# Side-chain swaps in a minibinder against BgtE-20051

The target is BgtE-20051 from Blumeria graminis.

Target sequence: MKFIHFTKATTILSLFTSLCATQAVNDGYAMFNCHGVIFYSESVFASAAKAHSLTLGQVNHYPIEIISSTFSGQSPHRLFPMVLDTEVYQGGPLSYFFVVVDRNGREQGLVFNTQNGYQPCQLIL

Starting binder sequence: MNLLDLSPDELRAHLRRVVTEKPEDVPGFDAAAVDWDRAEVTAFDVPDGIQIILNYHNLKTGRRKPALFLAGREDPENIQFL

A model of the two together, with the target as the first chain:
């Protein structure tokens, strides 16, 4: 079943729009603190899944692959941009926050990219 | 002026001045919503310039919210809202 008829969908859509807006506020738990910017678990895990599944460079040169001994998990790792106010980066200006995944797609934290390298964000316990 | 050398209070004053005086340079940012007296501002040297992180209480929504800006390294009044 692909579609509900428009007249019924209008009434149902109005109710579902209200429910979807309520569910869209549920971002999971506060997971990382990057210099006062809080990233929630739903955004982190959605971004990690994209970092793992996308072709390298598919979205504005991301994800990128790095070989690093400083990240936990199994090398090589991938980085994918984090964004404010959306679940997953789709291109556009960078925030310089990135999710790190290992070769198996396991999330390894968030980092902030500075001129002096990648600095870890604080995991909120 | 190097934004990285400013104290937090000086950086906050600089950001407040620029976004208030040149609102057309930061479309989509509502400087009037910021509780500037309690706002926390930091700066970091990132590949494309100086990233400014504004953590503030939003007077219109009542929530604490970050905003991100990118300033020119050689032109600290050239500020883009991200």
């Amino acid at each position: 079943m692909k579609f509900i008829h428009f007249t019924k969908a209008t009434t149902i859509l109005s109710l579902f729009t209200s429910l979807c807006a309520t569910q869209a506020v549920n971002d999971g738990y506060a997971m990382f603190n990057c210099h006062g910017v809080i990233f929630y678990s739903e955004s982190v895990f959605a971004s990690a899944a994209k970092a793992h599944s996308l072709t390298l460079g598919q979205v504005n040169h991301y994800p990128i692959e790095i070989i690093s001994s400083t990240f936990s998990g199994q090398s090589p790792h991938r980085l994918f941009p984090m964004v404010l106010d959306t679940e997953v980066y789709q291109g556009g200006p960078l925030s310089y926050f990135f999710v790190v995944v290992d070769r198996n797609g396991r999330e390894q934290g968030l980092v902030f990219n500075t001129q002096n390298g990648y600095q870890p964000c604080q995991l909120i316990l | 002026m190097n934004l990285l050398d400013l104290s937090p209070d000086e950086l906050r004053a600089h950001l407040r001045r620029v976004v208030t005086e040149k609102p057309e340079d930061v479309p989509g940012f509502d400087a009037a919503a910021v509780d500037w007296d309690r706002a926390e501002v930091t700066a970091f040297d990132v590949p494309d310039g100086i990233q400014i992180i504004l953590n503030y209480h939003n007077l219109k929504t009542g929530r604490r919210k970050p905003a991100l800006f990118l300033a020119g390294r050689e032109d600290p009044e050239n500020i883009q809202f991200l």

All structures and binding effects here are computed rather than measured, so they may be mistaken.

## N55H

If the binder is given N55H, it will likely bind the target better. On the binder's second strand, N55 hydrogen-bonds to the backbone of target H35 and rests against G36. Histidine keeps both interactions, and binder I53 gains contact with target V37. The ring may fit this spot better while still supplying a polar nitrogen. This variant becomes the current lead.

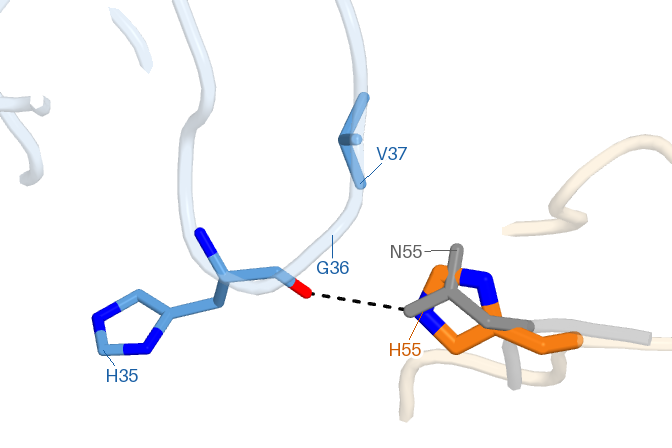
N55H beside target H35, G36 and V37, with the old side chain in gray, the new one in orange and target residues in blue. These views use one predicted model apiece and draw its polar contacts as dashes; the text counts only contacts that most of the models share.

## L68F

When introduced into the current lead, L68F is predicted to impair binding severely. Binder L68, on the third strand, sits against target L84 and F97. Phenylalanine keeps these neighbors and also reaches target V37 and S95, while binder P66 picks up target L84. The added contacts do not explain the loss, though the rigid ring may be too bulky here. Leucine stays.

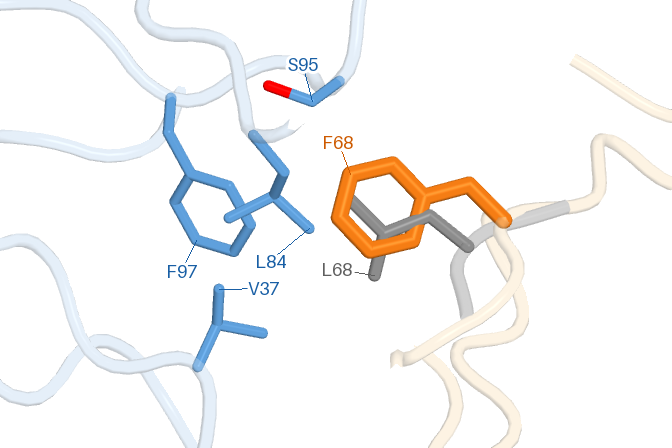
L68F with target V37, L84, S95 and F97.

## L68Y

With L68Y, the binder appears in the model to bind much less tightly. Where leucine meets target L84 and F97, tyrosine's contacts are unknown, because the variant cannot be placed reliably. Taken with phenylalanine, this suggests that the site accommodates aromatic rings poorly. The swap is dropped.

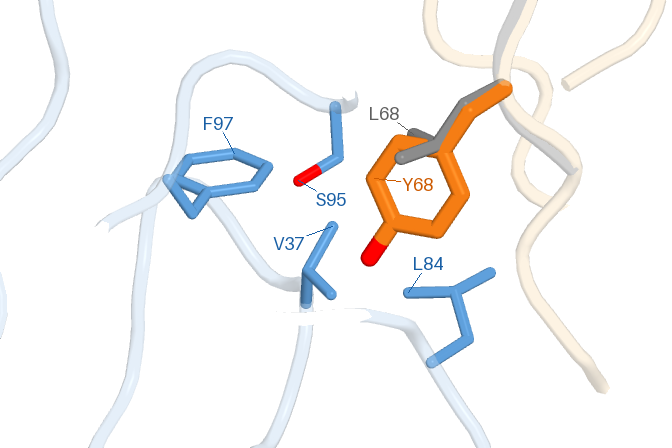
L68Y laid onto the earlier design's pose, with target V37, L84, S95 and F97.

## D45M+P47L

Set against the current lead, D45M+P47L has far inferior predicted binding. Binder D45, on the first strand, pairs its backbone with that of target Q115, whereas methionine only grazes T114 and Q115. In the following binder loop, P47 lies against target Y96 and N113. Leucine leaves Y96, meets T114 and forms a backbone hydrogen bond with N113.

Contacts shift elsewhere too: binder L70 gains target Y96, for example, while binder V46 loses target F112. This looks like an unfavorable reseating of the interface, but neither swap can be blamed alone. Both are discarded.

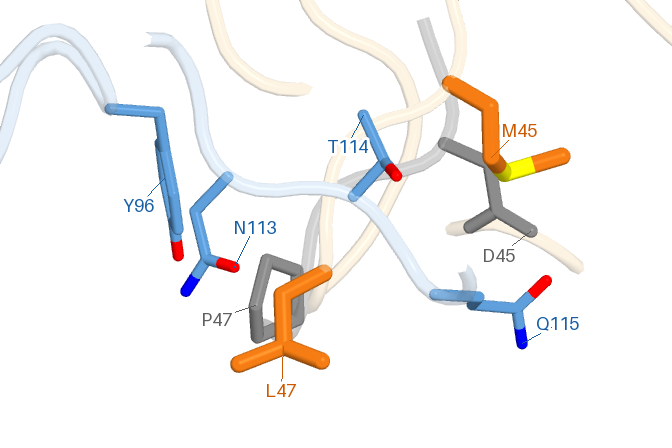
P47L and D45M with target Y96, N113, T114 and Q115.

## D45K+L82I

The sequence containing D45K+L82I is expected to bind far more loosely. Lysine still touches target Q115, but the backbone hydrogen bond is gone. At the binder's C-terminus, isoleucine extends leucine's contact with target P93 to L94 and S95.

Despite some gains elsewhere, binder V46 loses target F112, and binder Q51 loses its hydrogen bond to the target's S95 backbone. Both D45 variants lose the Q115 pairing, hinting that aspartate helps position this strand, although neither isolates it. The lead is unchanged.

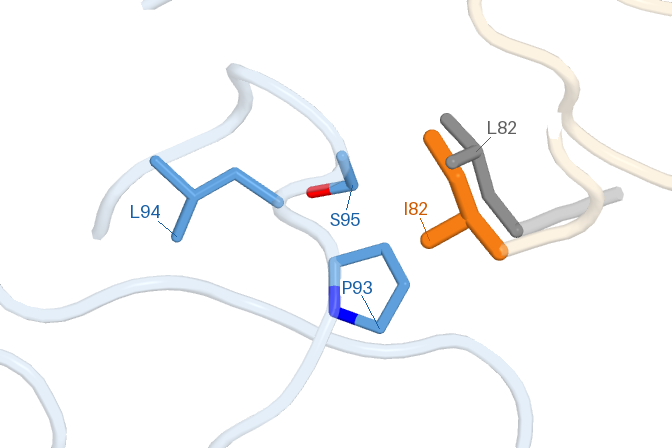
L82I with target P93, L94 and S95.

## F44Y+L82F

Within the binder, F44Y+L82F decreases predicted affinity. Tyrosine on the first strand contacts target H35 and F112 just as F44 does, and the terminal phenylalanine adds target L94 to the existing P93 contact. These contacts offer no clear reason for the decline, and the pair is not kept.

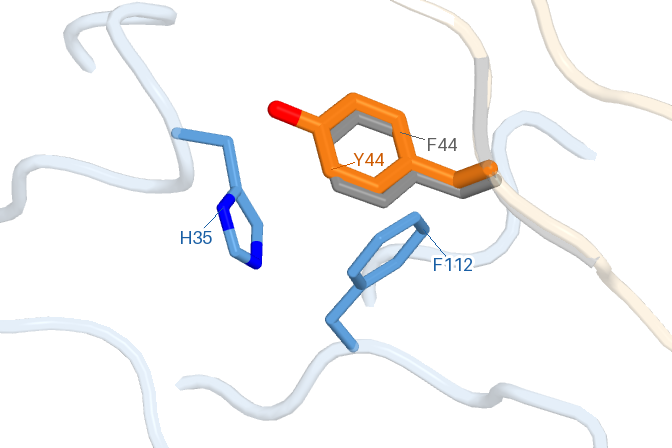
F44Y with target H35 and F112.

## I53A+Q80N

Given I53A+Q80N, the binder will likely bind much worse. In the lead, I53 on the second strand touches target V37, and Q80 on the fourth touches target P93. The variant has no dependable modelled arrangement. Both swaps shorten a side chain and could remove support from the interface or the binder's own fold. Neither carries forward.

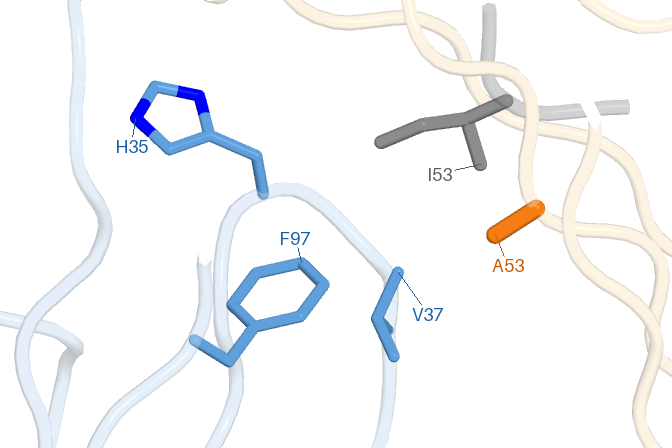
I53A with target H35, V37 and F97.

## F44H+Q80R

Introducing F44H+Q80R improves predicted binding. Histidine takes over phenylalanine's place against target H35 and F112, while arginine gives up glutamine's contact with target P93 and finds no lasting partner. Binder H55 gains target V37, and binder L68 loses target F97.

A smaller, more polar ring may suit the spot beside target H35, but arginine could also contribute indirectly. Both swaps enter the current lead.

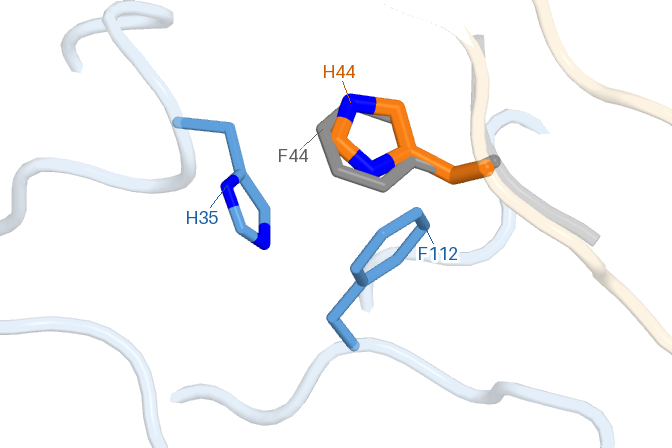
F44H with target H35 and F112.

## P66L

With P66L, the modelled binder appears to hold the target far less tightly. P66, on the binder's third strand, rests on target V37, and leucine reaches L84 as well. However, binder H55 loses both its hydrogen bond to the target's H35 backbone and its V37 contact. The larger side chain plausibly pushes the neighboring strand out of position. Proline stays.

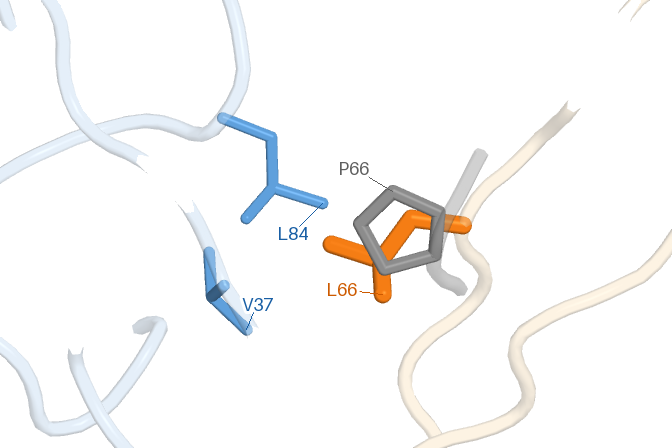
P66L with target V37 and L84.

## D48V+L82I

Compared with the current lead, D48V+L82I is far inferior in computed binding. Binder loop residue D48 lies against target Y96 and hydrogen-bonds to it, while binder L82 only skims target P93, L94 and Y96. The variant yields no trustworthy placement.

Valine's side chain cannot hydrogen-bond, which makes it a suspect. L82I also appears in an earlier large loss, however, so the cause stays open. Both swaps are dropped.

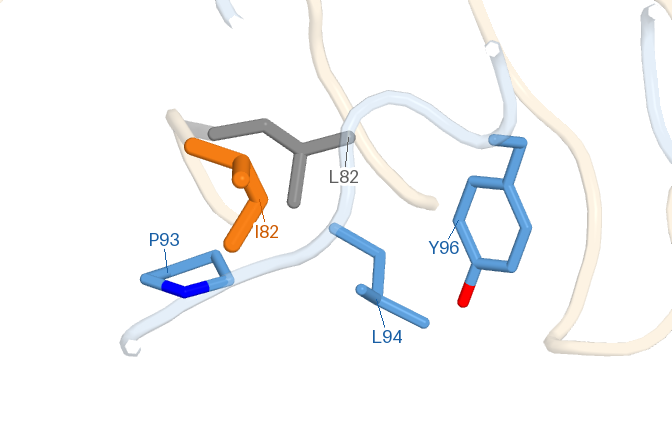
L82I laid onto the earlier design's pose, with target P93, L94 and Y96.

## T42E+Q51L

The sequence containing T42E+Q51L is predicted to bind more tightly. On the binder's first strand, T42 has no consistent target partner, whereas the longer glutamate hydrogen-bonds to target H35. On the second strand, Q51L gives up a hydrogen bond to the target's S95 backbone, keeps F112 and gains Y96. Binder L82 also settles against target Y96.

Leucine is a reasonable match for these aromatic neighbors, and glutamate adds a polar anchor, but their contributions cannot be separated. This variant becomes the current lead.

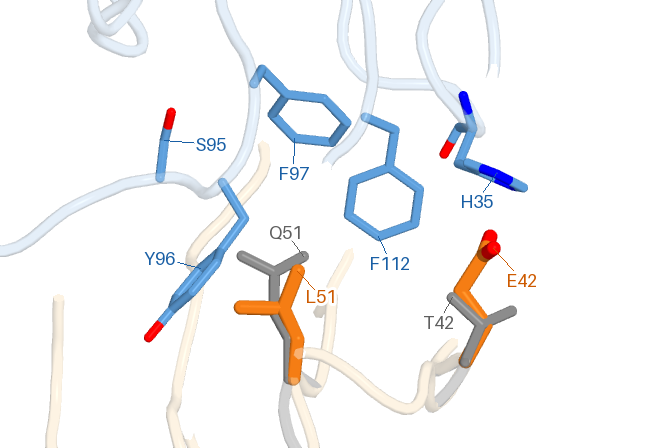
Q51L and T42E with target H35, S95, Y96, F97 and F112.

## L68I

The L68I swap lowers the binder's expected affinity. In the current lead, L68 touches target L84 and S95. Isoleucine keeps L84 but trades S95 for F97, and binder L82 loses target Y96. Since the two side chains are equal in size, the position of the branch probably matters here. Leucine is retained.

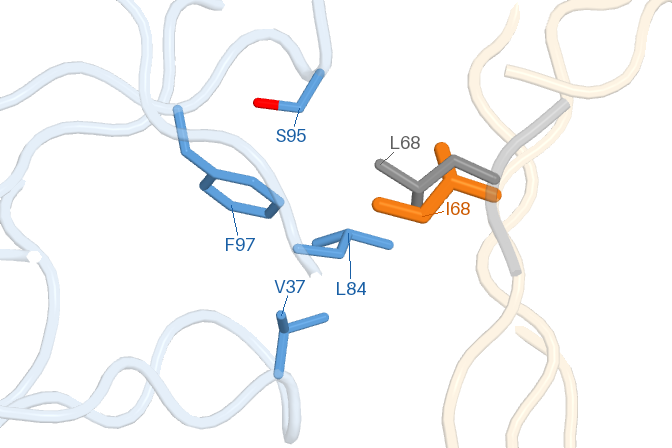
L68I with target V37, L84, S95 and F97.

## V46A+L70M

If the binder receives V46A+L70M, it will likely bind far worse. Binder loop residue V46 nestles against target Y96 and F112, while alanine only brushes N113, T114 and Q115. On the third strand, methionine preserves L70's contact with target Y96.

Binder I53 gains target V37, but E42 loses its bond to target H35, and L51 loses target Y96. Removing valine's hydrophobic bulk seems the likelier cause, though it is not tested alone. The pair is discarded.

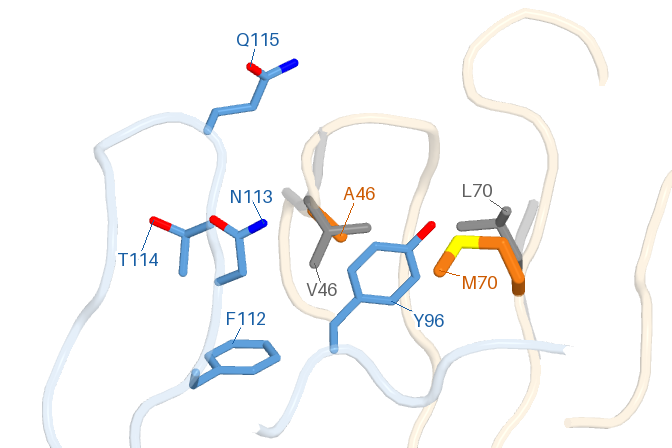
V46A and L70M with target Y96, F112, N113, T114 and Q115.

## I53V

When introduced into the lead, I53V impairs modelled binding. Binder I53 only lightly touches target H35, V37 and F97, and valine retains just the faint V37 contact. Binder E42 and H55 both lose their hydrogen bonds to target H35, and binder L51 loses target Y96. Isoleucine may therefore matter by supporting its neighbors, and it stays.

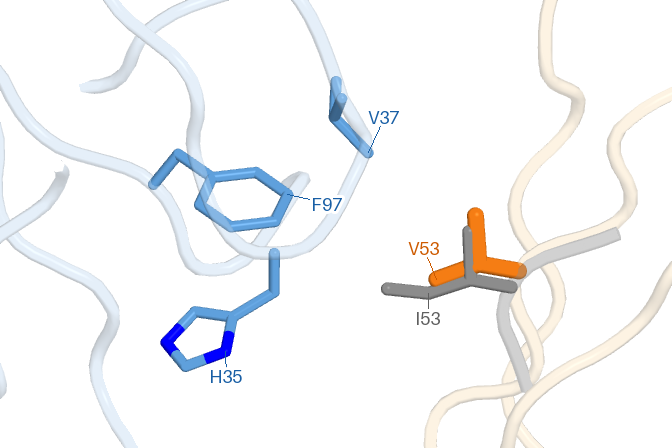
I53V with target H35, V37 and F97.

## H44E+D48A

Set against the current lead, H44E+D48A shows far inferior predicted binding. The swaps remove the ring that meets target H35 and F112 and the carboxylate beside target Y96. No reliable complex emerges, so the new contacts are unknown. The same happens with D48V+L82I, which fits a role for D48 without proving it. Neither swap is kept.

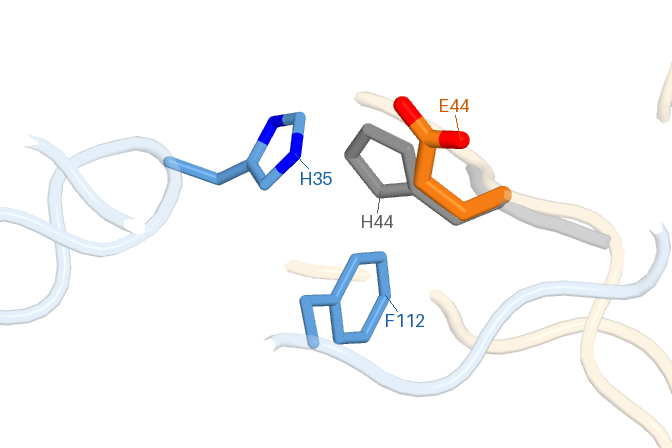
H44E with target H35 and F112.

## R73V

Within the binder, R73V leaves predicted affinity about the same. R73 sits in a binder loop and only grazes target Q115, and valine makes no persistent target contact. The position seems peripheral, and the lead keeps arginine.

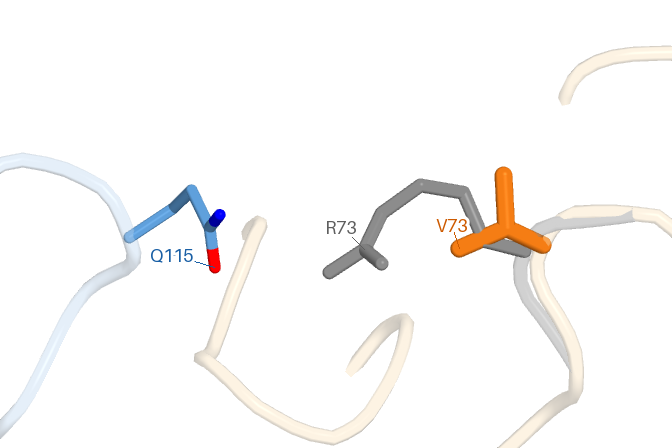
R73V with target Q115.

## What the predictions favor for this target

The best design carries T42E+F44H+Q51L+N55H+Q80R. It is predicted to bind far better than the starting binder, with a confidently modelled interface.

Final binder sequence: MNLLDLSPDELRAHLRRVVTEKPEDVPGFDAAAVDWDRAEVEAHDVPDGILIILHYHNLKTGRRKPALFLAGREDPENIRFL

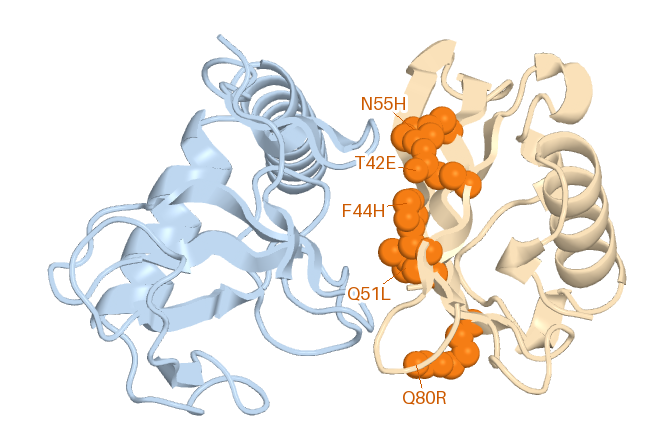
The whole final complex, with the target in pale blue, the binder in pale orange and side chains that differ from the start as orange spheres.

Around target H35, the predictions favor polar binder residues: histidine at 55 to bond with the target backbone, glutamate at 42 as another hydrogen-bond partner, and a compact histidine ring at 44 that also meets target F112. Only N55H shows its benefit in isolation.

Around target Y96 and F112, they favor aliphatic side chains. Binder V46 and L51 touch both rings, and binder P47, L70 and L82 also surround Y96. Alongside these, binder D48 hydrogen-bonds to target Y96, and binder D45 pairs its backbone with target Q115. Every variant replacing either aspartate fares much worse, though each also carries another swap.

Near target V37 and L84, shape appears to matter most, with binder I53, P66 and L68 preferred. The predictions argue against shortening 53, putting leucine at 66, or placing an aromatic ring or isoleucine at 68, even when the new side chain touches more of the target.